Substitutions in a minibinder against a cyanovirin-N domain protein

The target was a cyanovirin-N domain-containing protein from Aspergillaceae.

Target sequence: MPFEPFHHSCQDITIDQSGTLHCRAMKHDGCLQDASLDLTRYIGNTNGYLVWKGRHFSRSAERLRFDQEDPYNRAVLSATLTTEGGDKRDSEINLAENIGNNNGQLYFRGWNR

Starting binder sequence: NDEIERIEFEIEYLEERLEYYQQEIDYYQREKERFRQSGDSDDEEESYYLNYKNFKYRNAYRGTQKFLRKRRAELREERRRRRRQ

Folding the sequences together gives this model.
Amino acid sequence: MPFEPFHHSCQDITIDQSGTLHCRAMKHDGCLQDASLDLTRYIGNTNGYLVWKGRHFSRSAERLRFDQEDPYNRAVLSATLTTEGGDKRDSEINLAENIGNNNGQLYFRGWNR
Amino acid sequence: NDEIERIEFEIEYLEERLEYYQQEIDYYQREKERFRQSGDSDDEEESYYLNYKNFKYRNAYRGTQKFLRKRRAELREERRRRRRQ
């Protein structure tokens, strides 16, 4: 079954400053339910860049924000990160790459190895 | 000037996308109504499919509206910057 990114079937998508994604996610019966996913389990900060295959990005991040860019199929997490040198860098990551919705529950799809 | 033109072209594209999404929303709303009235209205897979498609295009519409507002704000800022020269 092809992967569908979560933002196609979720409403009211927000990110809190702890790094948890929140939304109302569509279930198979068409109803919405509250859903969340702790993104700190899957995203890290590598020298001021948001990266998959990392952890705990929020510990060195501020001004976390979320935006949809639907004509381009992007669901973008943005943050200001502290670099290894101590400077601040704005960085973005496209959640549509790996975050889905299964029957009203947000999940991380994993990645091929 | 070139930057302003690039932003203006993207805004026109986004406005055209909104029209497309509205057409899809209208289509799937009518299909949902037709399905509700049909002899097959208890087909759960078709019901989910129609609900999903309608929801997807409504989301795309709202997301594109938000993005369009962002680009319009960027256009205003670029025009302001150029006026100071």
């Amino acid at each position: 079954m092809p992967f569908e990114p979560f933002h196609h079937s979720c409403q009211d998508i927000t990110i809190d400053q702890s790094g948890t994604l929140h939304c109302r996610a569509m279930k198979h019966d068409g109803c919405l339910q509250d859903a969340s996913l702790d993104l700190t389990r899957y995203i890290g900060n590598t020298n001021g860049y948001l990266v998959w295959k990392g952890r705990h990005f929020s510990r060195s991040a501020e001004r976390l924000r979320f935006d949809q860019e639907d004509p381009y199929n992007r669901a973008v997490l943005s943050a200001t990160l502290t670099t290894e040198g101590g400077d601040k860098r704005d960085s973005e990551i496209n959640l549509a790459e790996n975050i889905g919705n299964n029957n009203g529950q947000l999940y991380f799809r994993g990645w091929n190895r | 000037n070139d930057e302003i033109e690039r932003i203006e072209f993207e805004i026109e594209y986004l406005e055209e996308r909104l029209e497309y999404y509205q057409q899809e929303i209208d289509y799937y709303q009518r299909e949902k109504e037709r399905f509700r009235q049909s002899g097959d209205s208890d087909d759960e897979e078709e019901s989910y499919y129609l609900n999903y498609k309608n929801f997807k295009y409504r989301n795309a519409y709202r997301g594109t509206q938000k993005f369009l507002r962002k680009r319009r704000a960027e256009l205003r800022e670029e025009r302001r910057r150029r006026r100071r020269q």

All structures and effects were computed, not measured, with each outcome drawn from a comparison of predicted interfaces.

When it came to E10V/Y13N/F55W, predicted binding got far worse. The binder's Glu10 had hydrogen-bonded to the target's Tyr72, with Tyr13 resting against the same ring, while its Phe55 had covered target residues Ser9, Cys10, Gln11, Met26 and Leu32. The mutant could not be placed reliably, and with two patches altered at once, no single substitution could be blamed.

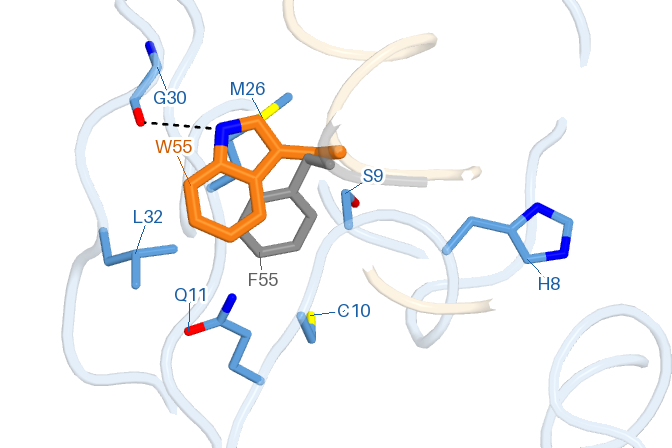
F55W near the target's Ser9, Met26 and Leu32, with the old side chain gray, the new one orange and target residues blue. Dashes in these pictures mark polar contacts in a single prediction; the text counts only contacts that most of the models share.

R62Q was examined next, and modelled binding was essentially unaffected. Arginine and glutamine both only grazed the target's Gln11, suggesting that the charge mattered little. The binder's Lys56 gained a salt bridge to target Glu4 and its Tyr48 lost touch with target Met26, but the starting design remained the current lead.

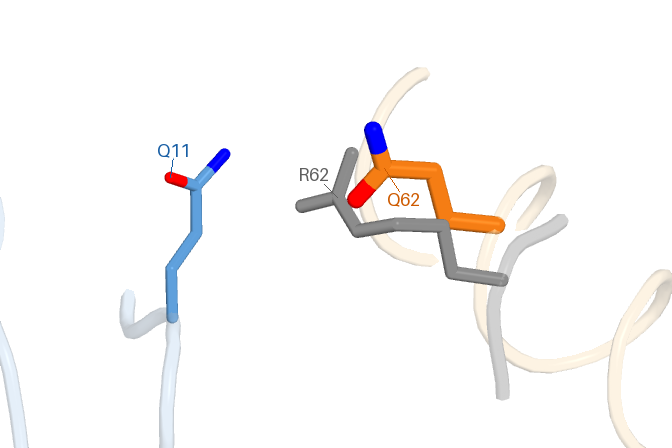
R62Q beside the target's Gln11.

With E10N/N59E, the binder was predicted to bind far less tightly, and its position became uncertain. The binder's Asn59 had hydrogen-bonded to the target backbone at His7 and Cys10. An amide can both donate and accept such bonds, whereas the longer, charged glutamate only accepts. Shortening Glu10 may also have put the target's Tyr72 out of reach.

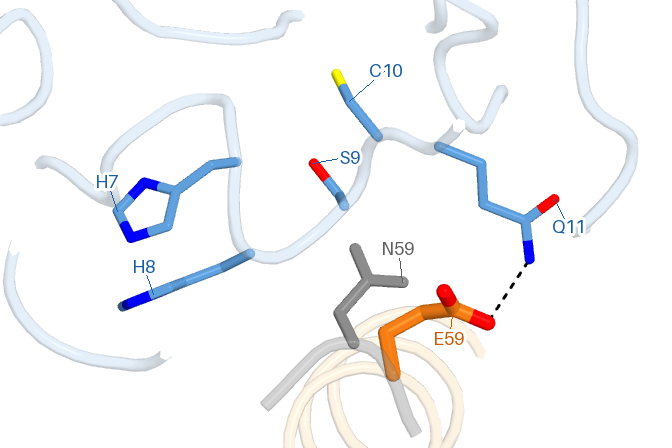
N59E beside target residues His7 through Gln11.

The N51W/F55I mutant showed far poorer predicted binding, with no dependable pose. On the binder's second helix, Asn51 had only brushed the target's Met26 and Gly30. Tryptophan may have crowded that edge, or branched isoleucine may have been a poor replacement for the flat Phe55 ring.

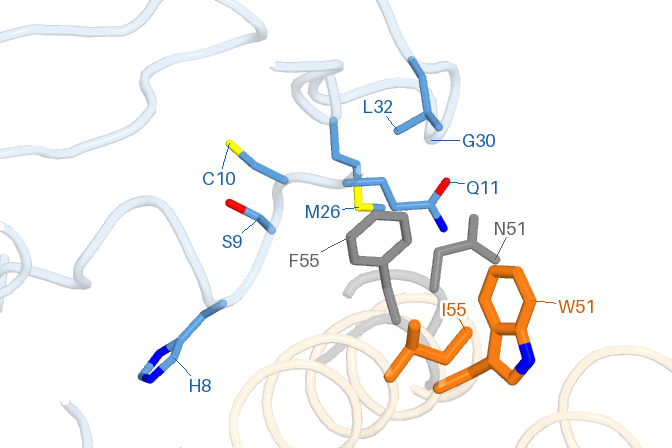
F55I and N51W, overlaid on the earlier design's pose, near the target's Met26, Gly30 and Leu32.

As for F55K, computed binding got far worse, and the binder no longer settled convincingly on the target. This substitution isolated position 55. A flexible, charged side chain presumably made a poor partner for the target's greasy Met26 and Leu32, which the phenyl ring had covered.

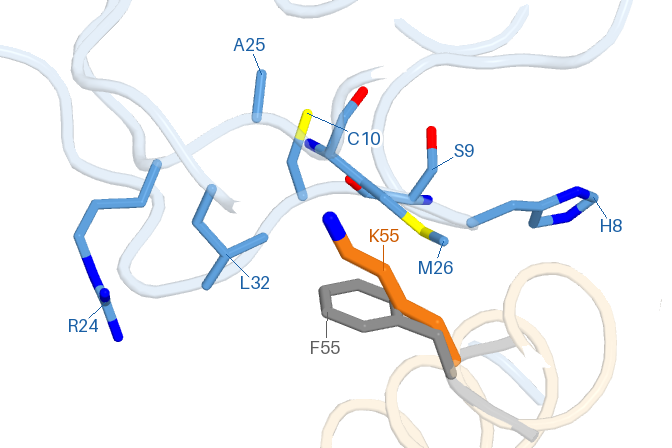
F55K, overlaid on the earlier design's pose, near the target's Cys10, Met26 and Leu32.

Y48H/N51M/T64Y was then examined, and predicted binding was greatly diminished. The binder's Tyr48 had lain against the target's Met26 and His28, and its Thr64 against target Pro71. Histidine offered a smaller ring and Tyr64 much more bulk, but without a trustworthy pose neither effect could be separated from that of Met51.

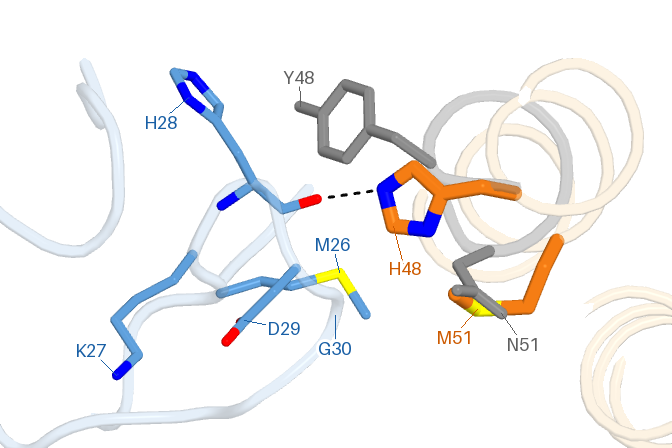
Y48H and N51M beside target residues Met26 through Gly30.

With R62K/F67A, the binder appeared in the prediction to bind less tightly, and its placement was doubtful. The binder's Phe67 had leaned on the target's Glu69 and Tyr72, and alanine left only a methyl group in its place. Since position 62 had tolerated glutamine, this truncation seemed the likelier cause.

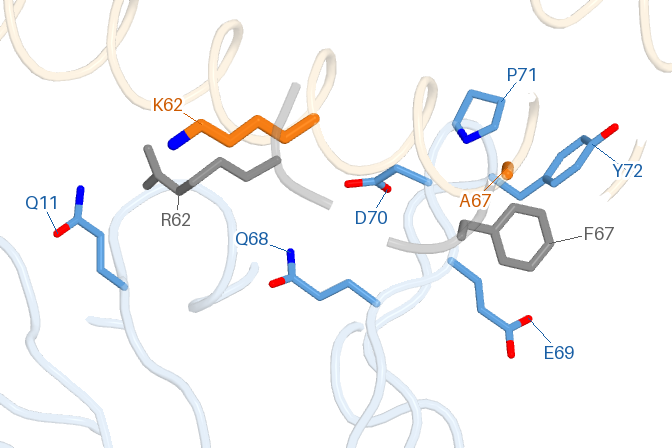
F67A and R62K with the target's Gln11, Glu69 and Tyr72.

The Q22R/Q29R/Y52F mutant showed better predicted binding and became the current lead. The binder's Tyr52 had hydrogen-bonded to the target's Glu4 and touched Ser9. Phe52, lacking the hydroxyl, simply lay against both, while the binder's Lys56 formed a salt bridge with Glu4. That bridge had also appeared with R62Q to no net benefit, so it hardly explained the gain alone. Positions 22 and 29, on the first helix, made no lasting target contact before or after, though the arginines could have acted through overall charge or helix stability.

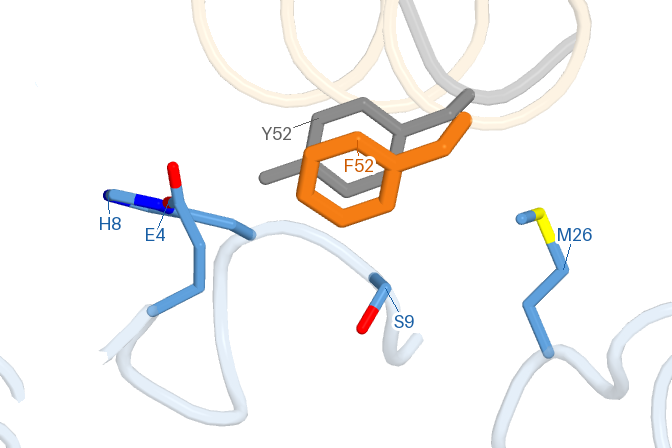
Y52F with the target's Glu4, His8, Ser9 and Met26.

When it came to E10Q/F52M/R62E, modelled binding got far worse, leaving no reliable pose. The binder lost the charge on Glu10, its hydrogen-bond partner for target Tyr72, and the ring that had rested on target Glu4 and Ser9. The charge at position 62 was reversed too, and any of these might have contributed.

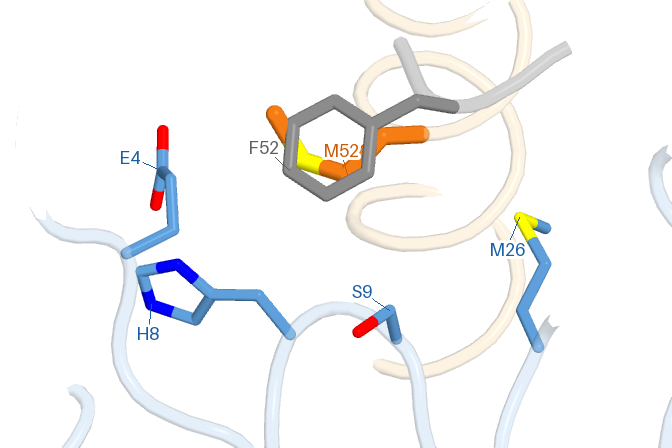
F52M with the target's Glu4, His8, Ser9 and Met26.

Next came F55V/N59L, which sharply diminished predicted binding and left the binder's position unresolved. These residues sat one helical turn apart, and both had contacted the target's Cys10. Valine offered less surface than phenylalanine, and leucine could not make the side-chain hydrogen bonds that Asn59 had made to the target backbone.

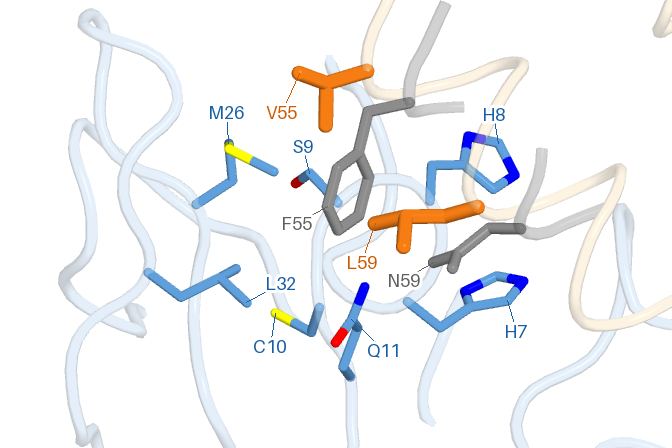
F55V and N59L near the target's His7, Cys10, Met26 and Leu32.

With R17K/F55V, the binder was predicted to bind less tightly. Val55 still touched the target's Ser9 and Met26 but no longer reached Cys10, Gln11 or Leu32. Lys17 settled against target Pro71, which arginine had only skimmed, and the binder's Tyr13, Asn51 and Lys56 picked up contacts, evidently too little to compensate.

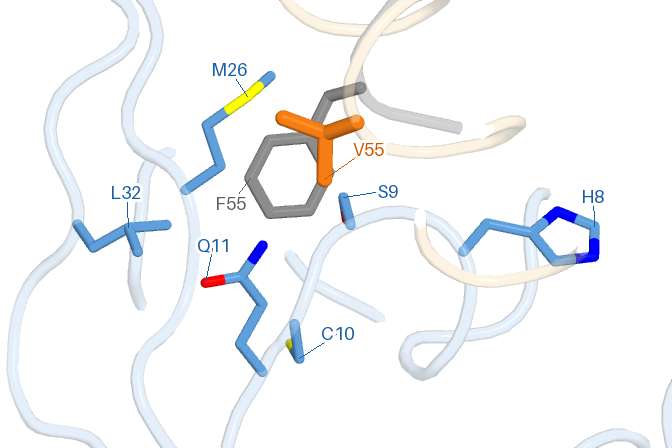
F55V with the target's Ser9, Cys10, Gln11, Met26 and Leu32.

The F55Y/N59S/F67I mutant showed far poorer computed binding and could not be positioned with confidence. Tyrosine brought a hydroxyl to the binder's broadest contact, serine may have been too short to reach the target backbone at His7 and Cys10, and isoleucine changed the shape facing target Glu69 and Tyr72. Their shares of the loss remained unknown.

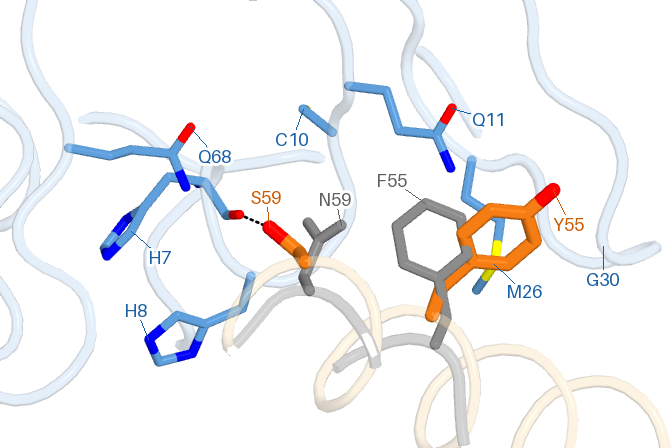
F55Y and N59S near the target's His7, Cys10, Gln11 and Met26.

As for Y48W/F55D/A60L, predicted binding got far worse, with no credible pose. Placing a carboxylate against the target's Met26 and Leu32 was probably costly. Still, the larger ring beside target His28 may have contributed, as may leucine where the binder's Ala60 had just grazed target Asp70.

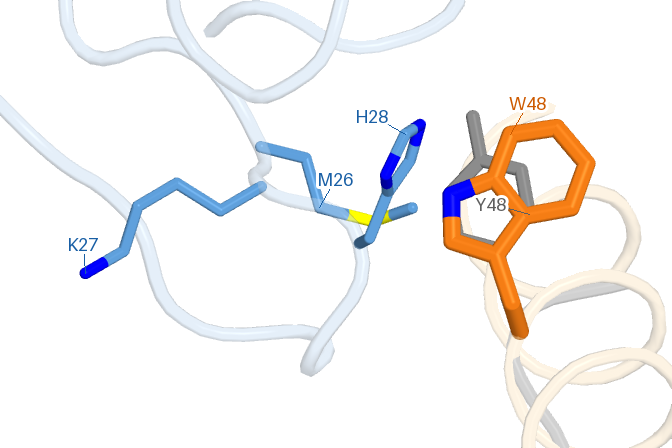
Y48W, overlaid on the earlier design's pose, beside the target's Met26, Lys27 and His28.

F55V was then examined alone, and modelled binding was diminished. Valine again kept the target's Ser9 and Met26 while losing Cys10, Gln11 and Leu32, despite new contacts elsewhere. Being hydrophobic was apparently not enough without the ring's reach. The much larger loss with F55V/N59L therefore pointed to an additional cost from replacing Asn59.

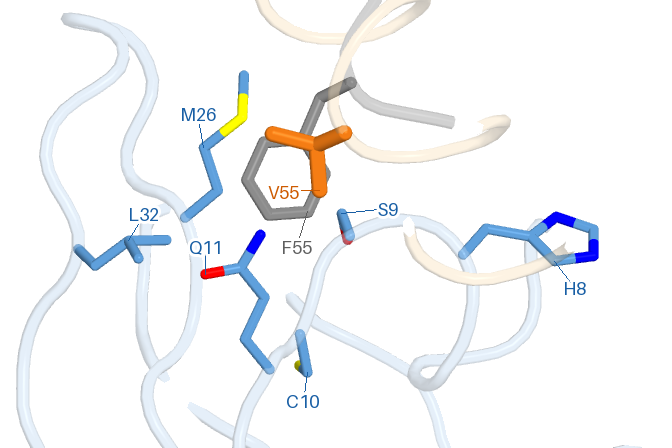
F55V among the target's Ser9, Cys10, Gln11, Met26 and Leu32.

With F67L, the binder was predicted to bind more tightly, and this mutant became the current lead. Leucine kept the contacts with the target's Glu69 and Tyr72, and the binder's Arg71 gained a salt bridge to Glu69. The site apparently needed no aromatic ring, and leucine may have supplied enough nonpolar bulk in a better-fitting shape.

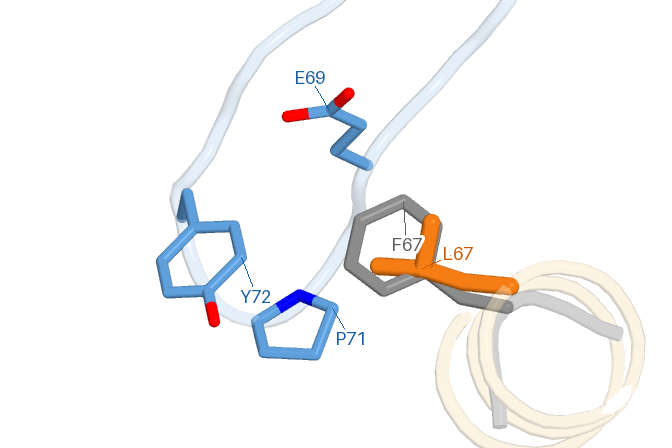
F67L with the target's Glu69, Pro71 and Tyr72.

The N51T mutant showed about the same predicted binding and was not carried forward. The binder's Asn51 had by now been resting on the target's Gly30, whereas threonine only brushed Gly30 and Met26. The binder's Arg71 lost its salt bridge, while Ala60 and Lys66 gained contacts with target Asp70 and Asp67 respectively, perhaps an even trade.

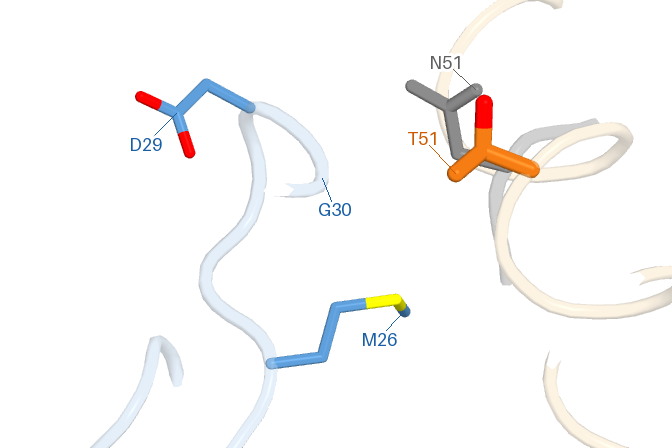
N51T beside the target's Met26, Asp29 and Gly30.

When it came to N51L/G63V, predicted binding got better, making this the current lead. Leu51 gave up the firmer contact with the target's Gly30 and only skimmed Met26, Asp29 and Gly30. Gly63 had scarcely met target Asp70, but valine nestled against Gln68, Glu69 and Asp70. Nearby, the binder's Ala60 closed onto Asp70, Leu67 shifted from Tyr72 to Pro71, and the Arg71 salt bridge disappeared. Filling the space beside glycine seemed the likelier source of the gain, though neither substitution was tested alone.

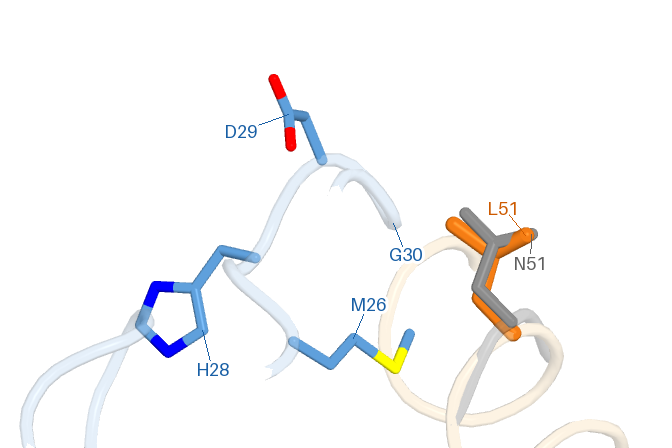
N51L beside the target's Met26, His28, Asp29 and Gly30.

The best design overall carried Q22R/Q29R/N51L/Y52F/G63V/F67L. Its predicted binding was far better than that of the starting design, and its interface was modelled with confidence.

Final binder sequence: NDEIERIEFEIEYLEERLEYYRQEIDYYRREKERFRQSGDSDDEEESYYLLFKNFKYRNAYRVTQKLLRKRRAELREERRRRRRQ

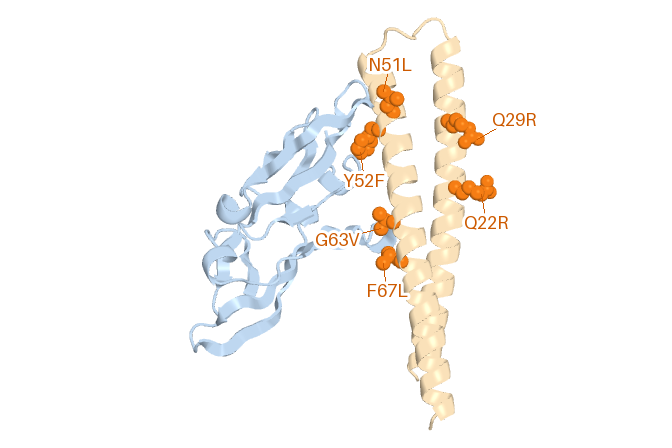
The final complex, with the target pale blue, the binder pale orange and side chains that differ from the start as orange spheres.

Taken together, the predictions favored a binder that covered two patches, mostly with its second helix. At the first, they favored Phe55 spanning the target's Ser9, Cys10, Gln11, Met26 and Leu32, and the Asn59 amide bonding to the target backbone at His7 and Cys10. Around these, the best design had rings at 48 and 52 and Lys56 paired with target Glu4. At the second patch, target Gln68 through Tyr72, they favored modest nonpolar side chains: Leu67 and probably Val63, alongside Ala60 and Thr64. The first helix added Leu14 against target Pro71, and Tyr13 and a hydrogen-bonding Glu10 against target Tyr72. Positions 51 and 62 tolerated some change.

The predictions argued most clearly against a small or charged side chain at 55, where no replacement tried matched phenylalanine. Replacing Asn59 or Glu10, changing the ring at 48, or trimming 67 to alanine also looked unfavorable, although those substitutions were only seen in combination with others.